# Side-chain choices in a minibinder against a DUF411 protein

The target is a DUF411 domain-containing protein. Its site is made mostly of loops, with short stretches of helix, and combines a methionine-rich patch, several cysteines and scattered charged residues.

Target sequence: MRRFAPLAVLAATLLHGSLVQAAEPLAIDVHRDANCGCCKDWIKHLEANGFKVTDHVEADMSAVKSRLGVPYSMGSCHTGVIDGKFVEGHVPAADILKLRERADLVGAAVPGMPVGSPGMEMGDRQDAYQVVGLTRSGQASVLAEYPGR

The binder is a helical miniprotein of 93 residues.

Starting sequence: QKSSLSKEELRELLTAVMRAQFPNITDEQLIERLVDYLIEARENGNEKLPGDVITFASWMAGDHNSARAHKLGKIIWEAMETGDAEALKELAR

Backbone model:
Amino acid sequence: MRRFAPLAVLAATLLHGSLVQAAEPLAIDVHRDANCGCCKDWIKHLEANGFKVTDHVEADMSAVKSRLGVPYSMGSCHTGVIDGKFVEGHVPAADILKLRERADLVGAAVPGMPVGSPGMEMGDRQDAYQVVGLTRSGQASVLAEYPGR
Amino acid sequence: QKSSLSKEELRELLTAVMRAQFPNITDEQLIERLVDYLIEARENGNEKLPGDVITFASWMAGDHNSARAHKLGKIIWEAMETGDAEALKELAR
Repeated sequence: MRRFAPLAVLAATLLHGSLVQAAEPLAIDVHRDANCGCCKDWIKHLEANGFKVTDHVEADMSAVKSRLGVPYSMGSCHTGVIDGKFVEGHVPAADILKLRERADLVGAAVPGMPVGSPGMEMGDRQDAYQVVGLTRSGQASVLAEYPGR
Repeated sequence: QKSSLSKEELRELLTAVMRAQFPNITDEQLIERLVDYLIEARENGNEKLPGDVITFASWMAGDHNSARAHKLGKIIWEAMETGDAEALKELAR
């Protein structure tokens, strides 16, 4: 949306309002339990793809999921929040971008912990999985599909 | 220290463990998938993954105590790594 080239390259310091080089940061809050290894690897995936992650270690992940409206059937090991929408489980960074563009969706999830999804890499194996969006009315919408290999 | 348990023996034992530890998970395909992930963790030396798998199972079972789930996952990891079939059988009782 707001894309700025540095207007005065020689005076790059003078454009510190909304007009300079900066793309809006892809800020995401990630909620996880203290010991979640695959959650930390998912965070690394997000950071590698331009997200600015705030990492929240939670004593009670169920309260987080309930507050964000994550359906039981979509639950996974961690819960992200971007633009007020939930990002549940090992959602690829590219599909978080798709979620952000869908005003009809309140969140997206990768149910379970599919091998090969971001943060769940184990050699060359990939389980087939979907990224599933949730509408405000509670309907599921497939946002992306990843084949097994 | 490599396990003497075959993948088939491990699958049988871990399935019994999951059913005993999470009796209200009735979705057999889910149980099979979670057991497959535990076996995959051993195959790849991923010591942390069992805790993550058990925490997810605990959530699906309505038990949100992640510290307890991680401790169980650690016990399962150690039993898988050392080939301790008796530890797994004890968890399955």

Every structure and change in binding described here is computed by a model, not measured. Each mutant is made from the baseline, the best design so far, and compared with it.

## Polar contacts and the aromatic end of helix 3

What happens on changing binder histidine 70 to leucine? The mutant is predicted to bind worse. In the baseline, His70 on helix 4 hydrogen-bonds to target Asp33 and rests against target Asn35. Leucine cannot supply that hydrogen bond, which may explain the loss, although the mutant's placement is too uncertain to show its contacts.

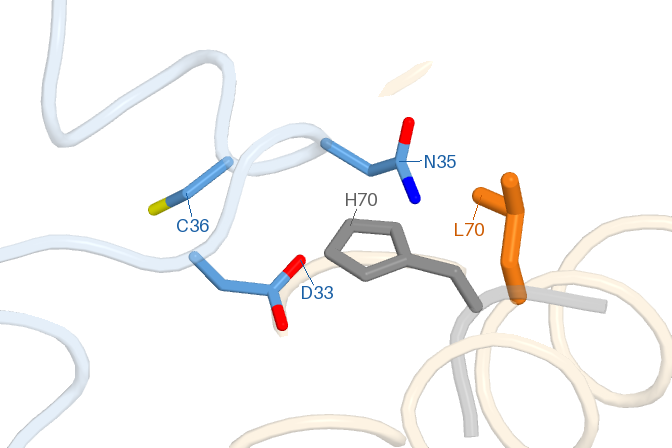
Histidine 70 to leucine, with the old side chain gray, the new one orange, and target Asp33, Asn35 and Cys36 blue. Dashes in these pictures mark polar contacts in a single prediction; some don't hold up in repeat predictions, and the text doesn't count them.

How does changing binder aspartate 36 to glutamate affect binding? Predicted affinity is about the same, so the baseline stays. Asp36 on helix 2 forms a salt bridge with target Arg125. The longer glutamate finds no lasting partner, and binder Glu40 loses its packing against target Met122. The salt bridge from position 36 therefore seems dispensable.

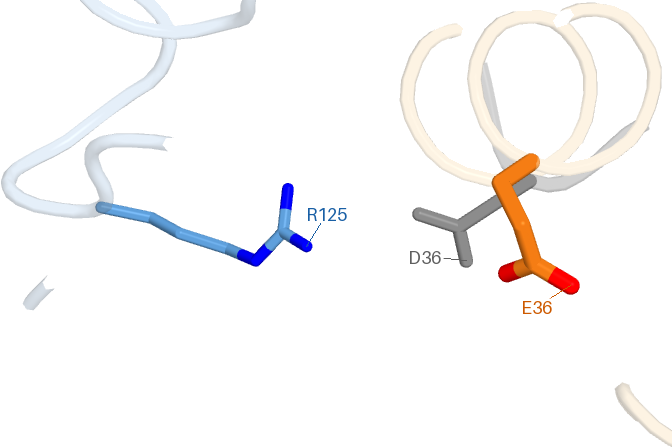
Aspartate 36 to glutamate, beside target Arg125.

What follows from changing binder glutamate 40 to aspartate, leucine 49 to proline and tryptophan 59 to valine? This mutant is expected to be a far weaker binder. In the baseline, Glu40 meets target Met122 and Arg125, Leu49 lies against target Met120 and Met122, and Trp59 covers target Ser62, Lys65 and Gly75. No reliable complex emerges for the mutant. Proline may distort helix 3 and the shorter side chains may leave gaps, but these effects cannot be separated.

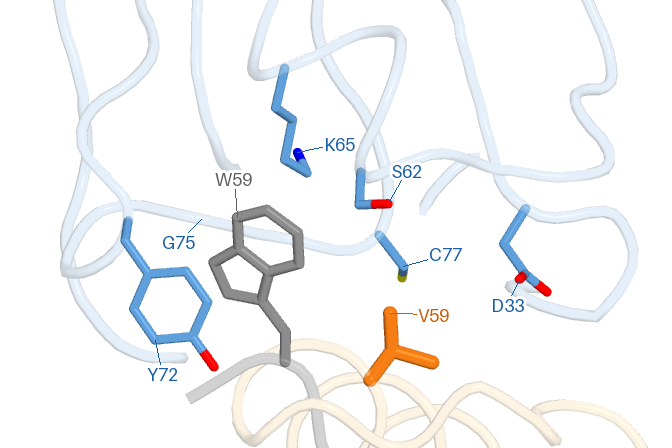
Tryptophan 59 to valine, with target Ser62, Lys65, Tyr72 and Gly75.

How does the binder fare with tryptophan 59 to leucine, methionine 60 to isoleucine and histidine 64 to tryptophan? Its predicted affinity is lower. Next to Trp59, binder Met60 leans on target Tyr72 and hydrogen-bonds to it through the backbone, while His64 in the following loop bonds to target Ser62. The new contacts are uncertain, and no single substitution can be blamed.

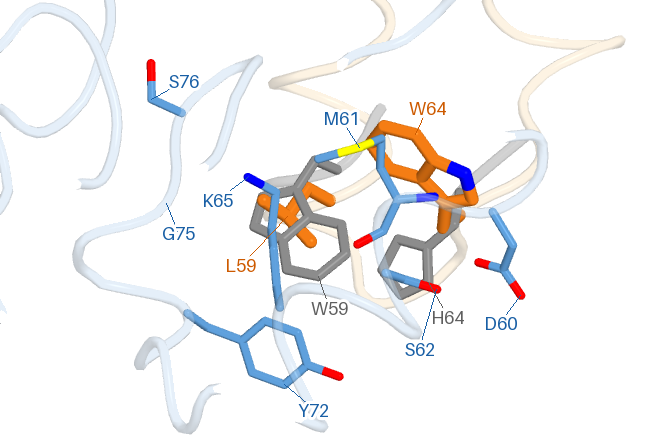
Tryptophan 59 to leucine and histidine 64 to tryptophan, near target Asp60, Met61, Ser62 and Lys65.

What about binder histidine 70 to threonine? The mutant is predicted to bind far worse, and it cannot be placed on the target with confidence. Threonine is polar but probably too short to reach target Asp33 as histidine does, and its branching suits helices poorly. Together with the leucine result, this suggests that position 70 benefits from both reach and hydrogen bonding.

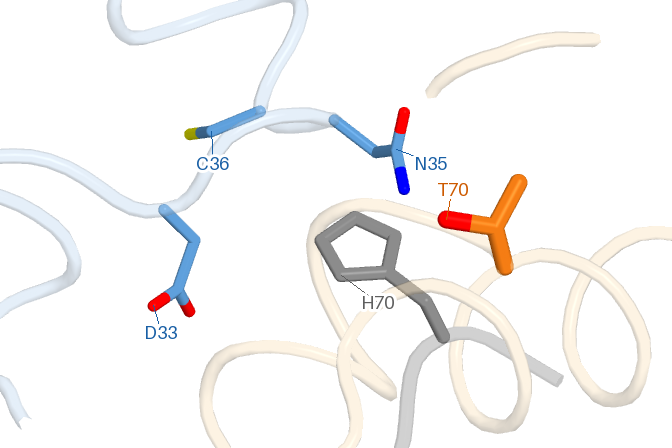
Histidine 70 to threonine, with target Asp33, Asn35 and Cys36.

## The methionine patch and the cysteine segment

What is the effect of binder asparagine 44 to lysine? A weaker binder is expected. Asn44 on helix 2 only grazes target Met122, and the lysine mutant has no dependable bound structure, so the contacts do not explain this result.

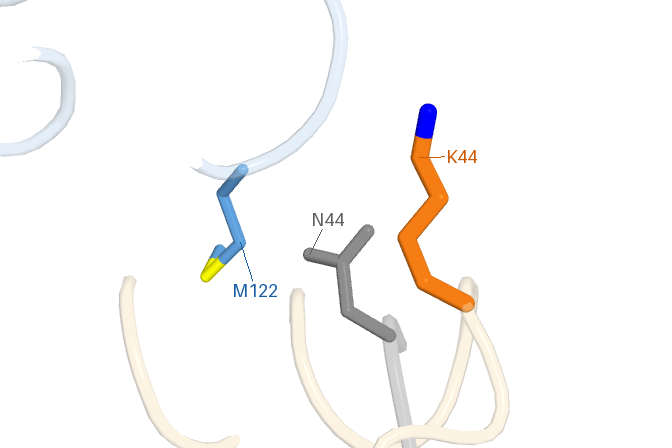
Asparagine 44 to lysine, beside target Met122.

What if the binder combines aspartate 52 to serine, tryptophan 59 to methionine and methionine 60 to isoleucine? Predicted affinity is much lower. Asp52 on helix 3 nestles against target Cys36, Gly37 and Cys38, hydrogen-bonding to the backbone of the latter two. Serine is shorter and uncharged, so it may fail to hold this segment. The mutant's arrangement is unresolved, however, and the other substitutions could contribute.

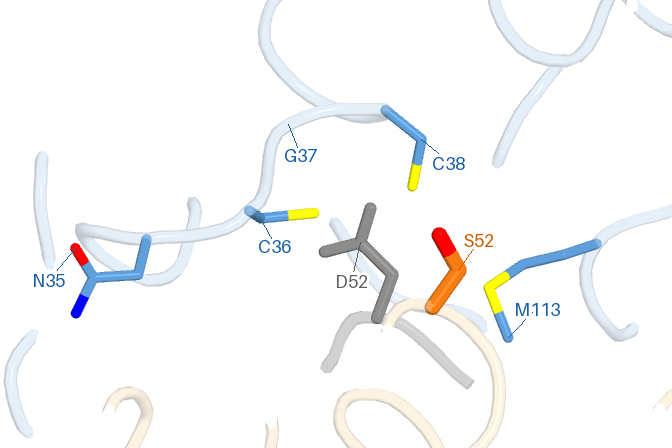
Aspartate 52 to serine, with target Cys36, Gly37 and Cys38.

What comes of changing binder glutamate 40 to leucine? The mutant is predicted to bind far better and becomes the baseline. Glu40 on helix 2 touches target Met122 and forms a salt bridge with target Arg125, whereas leucine settles against target Val115 and Met122. Binder Asn44 and Asn46 also close in on that methionine, though binder Tyr37 loses contact with target Met113 and binder Met60 stops packing against target Tyr72. Covering this greasy patch appears to be worth more than the charge pair.

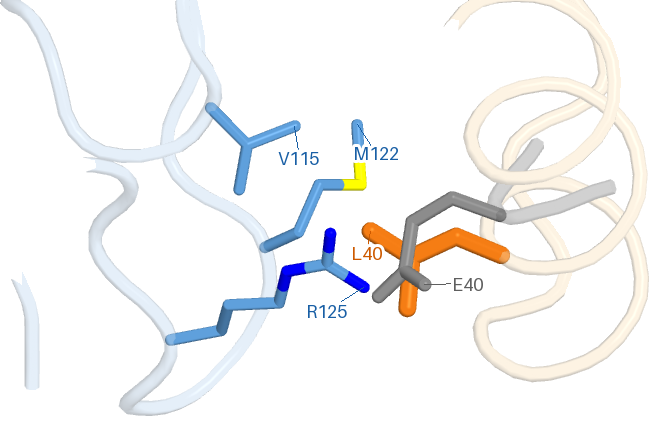
Glutamate 40 to leucine, among target Val115, Met122 and Arg125.

## Along helix 3

With Leu40 in place, what does binder aspartate 52 to threonine do? It lowers predicted affinity. Threonine touches target Cys36 but lacks aspartate's hydrogen bonds to the backbone of target Gly37 and Cys38. Contacts shift elsewhere too, with binder Tyr37 moving its hydrogen bond from target Val115 to Met113. A carboxylate is a good partner for backbone amides, and a short hydroxyl side chain probably cannot replace it.

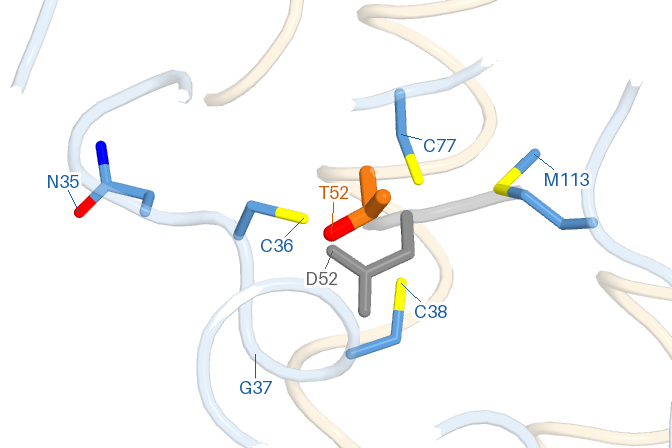
Aspartate 52 to threonine, near target Cys36, Gly37 and Cys38.

How does binder tryptophan 59 to leucine fare alone? This mutant is expected to be a stronger binder, and the substitution is carried forward. Tryptophan lies against target Ser62 and Lys65, whereas leucine engages target Met61. Binder Tyr37 and Val53 gain packing against target Met113, and binder Thr55 reaches target Asp33, so the smaller side chain may let helix 3 sit more snugly. The earlier loss with Leu59 thus probably reflects its accompanying substitutions or the different baseline.

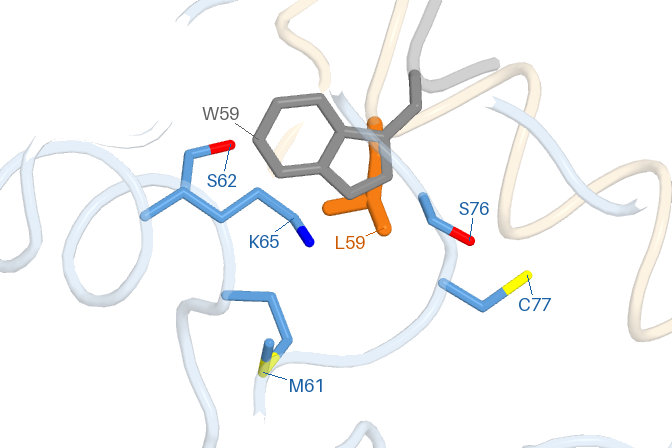
Tryptophan 59 to leucine, with target Met61, Ser62, Lys65 and Cys77.

What results from binder aspartate 52 to leucine? The design is predicted to bind far worse, with no trustworthy fit to the target. Leucine resembles aspartate in shape, but its side chain cannot accept hydrogen bonds from target Gly37 and Cys38. It would likely cover their backbone amides while leaving them without a partner.

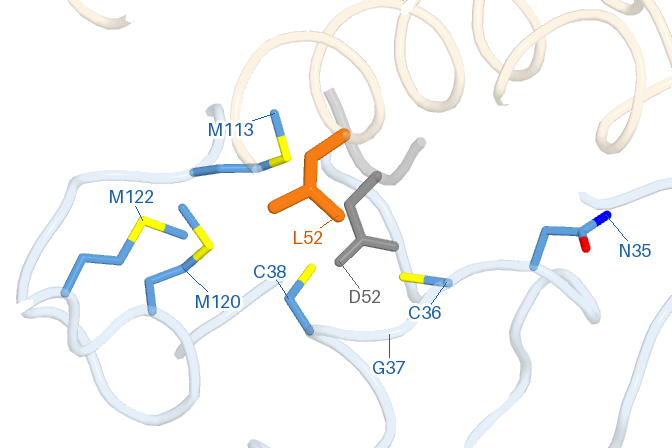
Aspartate 52 to leucine, with target Cys36, Gly37, Cys38 and Met113.

How does the binder respond to leucine 40 to serine, leucine 49 to methionine and aspartate 52 to alanine? A much weaker binder is expected. Baseline Leu40 contacts target Val115, Met122 and Arg125, Leu49 contacts target Met120 and Met122, and Asp52 holds the target's cysteine segment. The mutant yields no convincing complex. Serine sheds hydrophobic surface and alanine removes the carboxylate, both plausible costs, but no substitution's share can be determined.

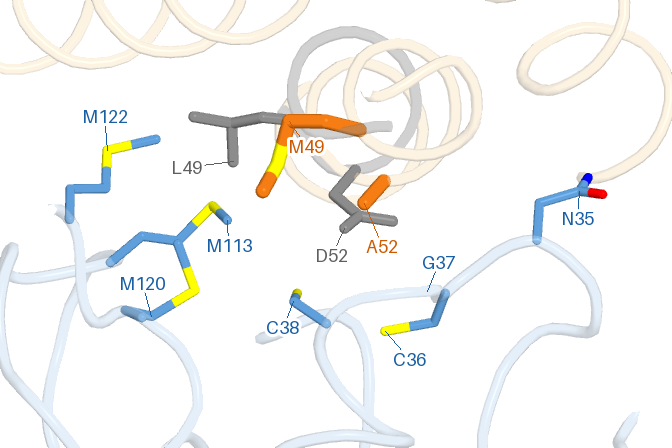
Aspartate 52 to alanine and leucine 49 to methionine, near target Gly37, Cys38, Met120 and Met122.

What does binder threonine 55 to lysine bring? Predicted affinity is far lower. Thr55 simply rests against target Asp33, while lysine adds a salt bridge to it and a hydrogen bond to the backbone of target Asn35. Yet binder Tyr37, Val53 and Leu59 lose their packing against target Pro114, Met113 and Met61, respectively. The long side chain may wedge the surfaces apart, costing more than its polar contacts repay.

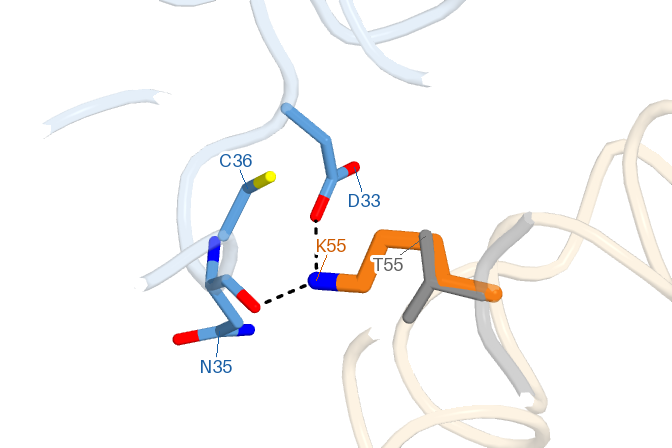
Threonine 55 to lysine, beside target Asp33, Asn35 and Cys36.

## The loop after helix 3 and the face of helix 2

What happens with binder histidine 64 to aspartate? The mutant is predicted to bind about as well and is not kept. In this baseline, His64 touches and hydrogen-bonds to target Asp60. Aspartate merely brushes target Ala59, and binder Thr55 parts from target Asp33. Histidine's contacts here apparently add little.

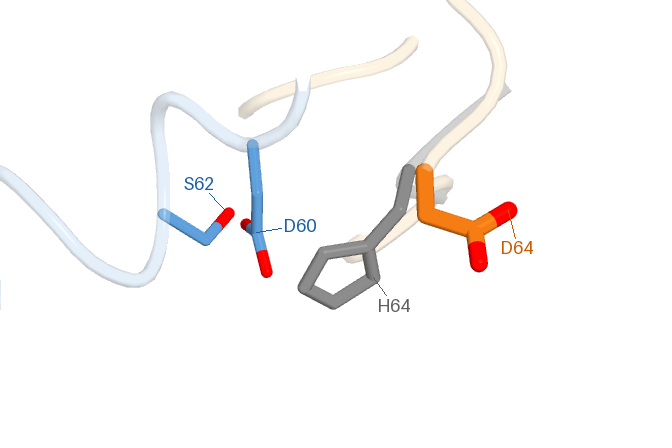
Histidine 64 to aspartate, with target Asp60 and Ser62.

How does binder tyrosine 37 to serine compare? It is expected to give a weaker binder. Tyr37 on helix 2 spreads over target Met113, Pro114 and Val115, hydrogen-bonding to the target's Val115 backbone and Asp127. Serine scarcely reaches target Met113, and binder Val53 also loses that contact. Either the missing ring or the missing hydrogen bonds could be responsible.

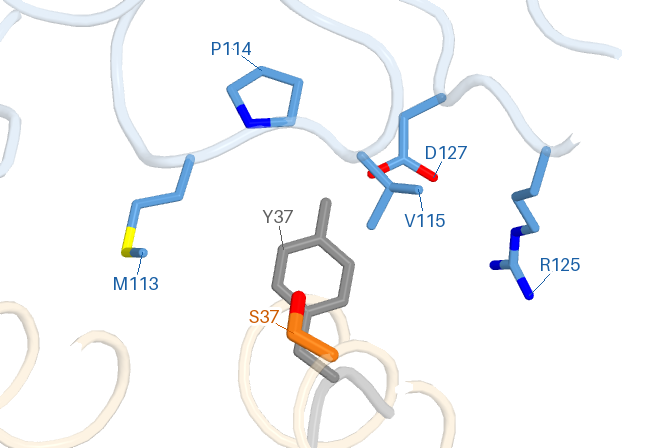
Tyrosine 37 to serine, with target Met113, Pro114, Val115 and Asp127.

And binder tyrosine 37 to leucine? Predicted affinity is essentially unchanged, and the baseline keeps tyrosine. Leucine makes none of tyrosine's hydrogen bonds but still sits against target Met113. Set beside the serine result, this suggests that hydrophobic bulk matters more here than hydrogen bonding.

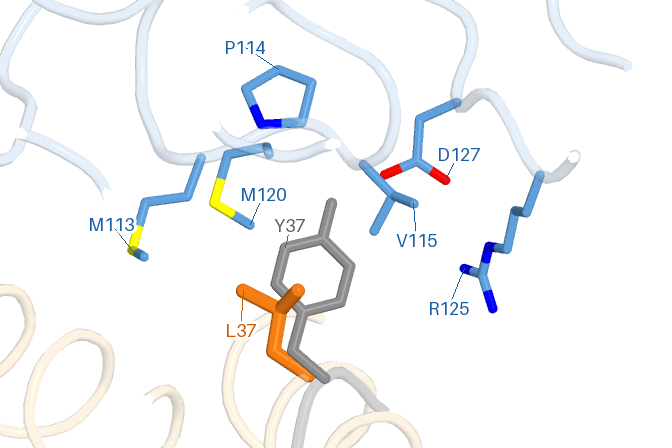
Tyrosine 37 to leucine, near target Met113, Val115, Met120 and Asp127.

What is the joint effect of binder arginine 33 to lysine, lysine 48 to isoleucine and histidine 64 to tyrosine? The mutant is predicted to bind better, and all three substitutions enter the baseline. Binder Arg33 and Lys48 have no persistent target contacts, and their replacements only skim target Asp127 and Gly37, respectively. Where histidine meets only target Asp60, Tyr64 lies across target Asp33, Asp60 and Met61 and hydrogen-bonds to Asp33. Binder Ser66 also gains a hydrogen bond to target Asn35. Tyrosine's longer reach could contribute, but no mutant isolates it.

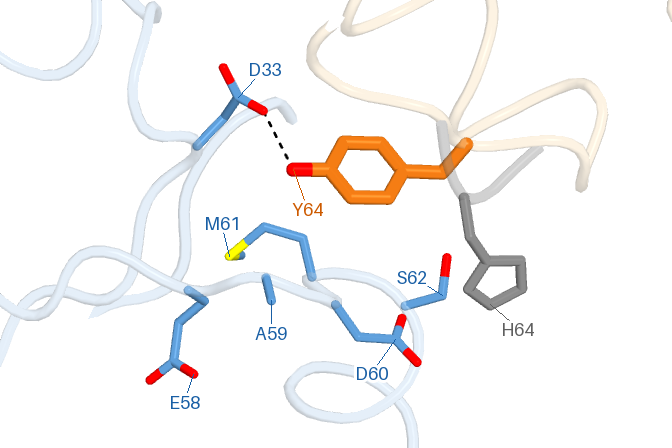
Histidine 64 to tyrosine, with target Asp33, Asp60 and Met61.

## The interface as a whole

This last mutant is the best design and is expected to be a far stronger binder than the start. It carries Lys33, Leu40, Ile48, Leu59 and Tyr64.

Final sequence: QKSSLSKEELRELLTAVMRAQFPNITDEQLIEKLVDYLILARENGNEILPGDVITFASLMAGDYNSARAHKLGKIIWEAMETGDAEALKELAR

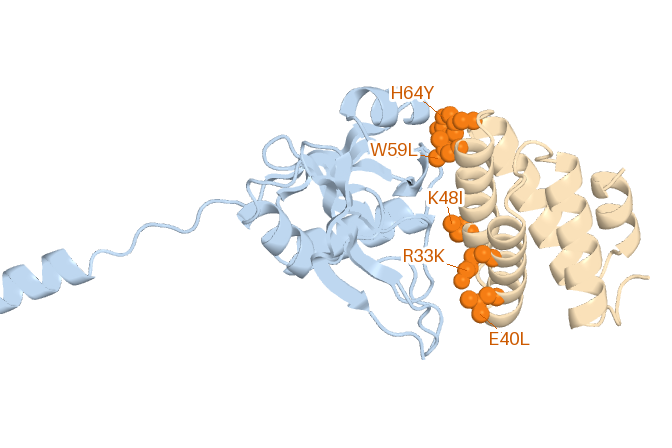
The final complex, with the target pale blue, the binder pale orange and side chains that differ from the start as orange spheres.

The predictions favor hydrophobic cover for the target's Met113, Val115, Met120 and Met122. On the binder, that means leucine at 40 and a sizeable side chain, tyrosine or leucine, at 37. Binder Leu49 and Phe56 also lie on this patch, though neither is tested alone. At binder position 59, leucine facing target Met61 is preferred to tryptophan.

Among the binder's polar contacts, the predictions favor aspartate at 52, bonded to the backbone of target Gly37 and Cys38, and histidine at 70, near target Asn35. Binder positions 36 and 64 are more tolerant, with Tyr64 belonging to the best combination. The substitutions to avoid are those that lower predicted affinity: threonine or leucine at 52 or 70, serine at 37, and lysine at 44 or 55, even where that lysine adds a salt bridge.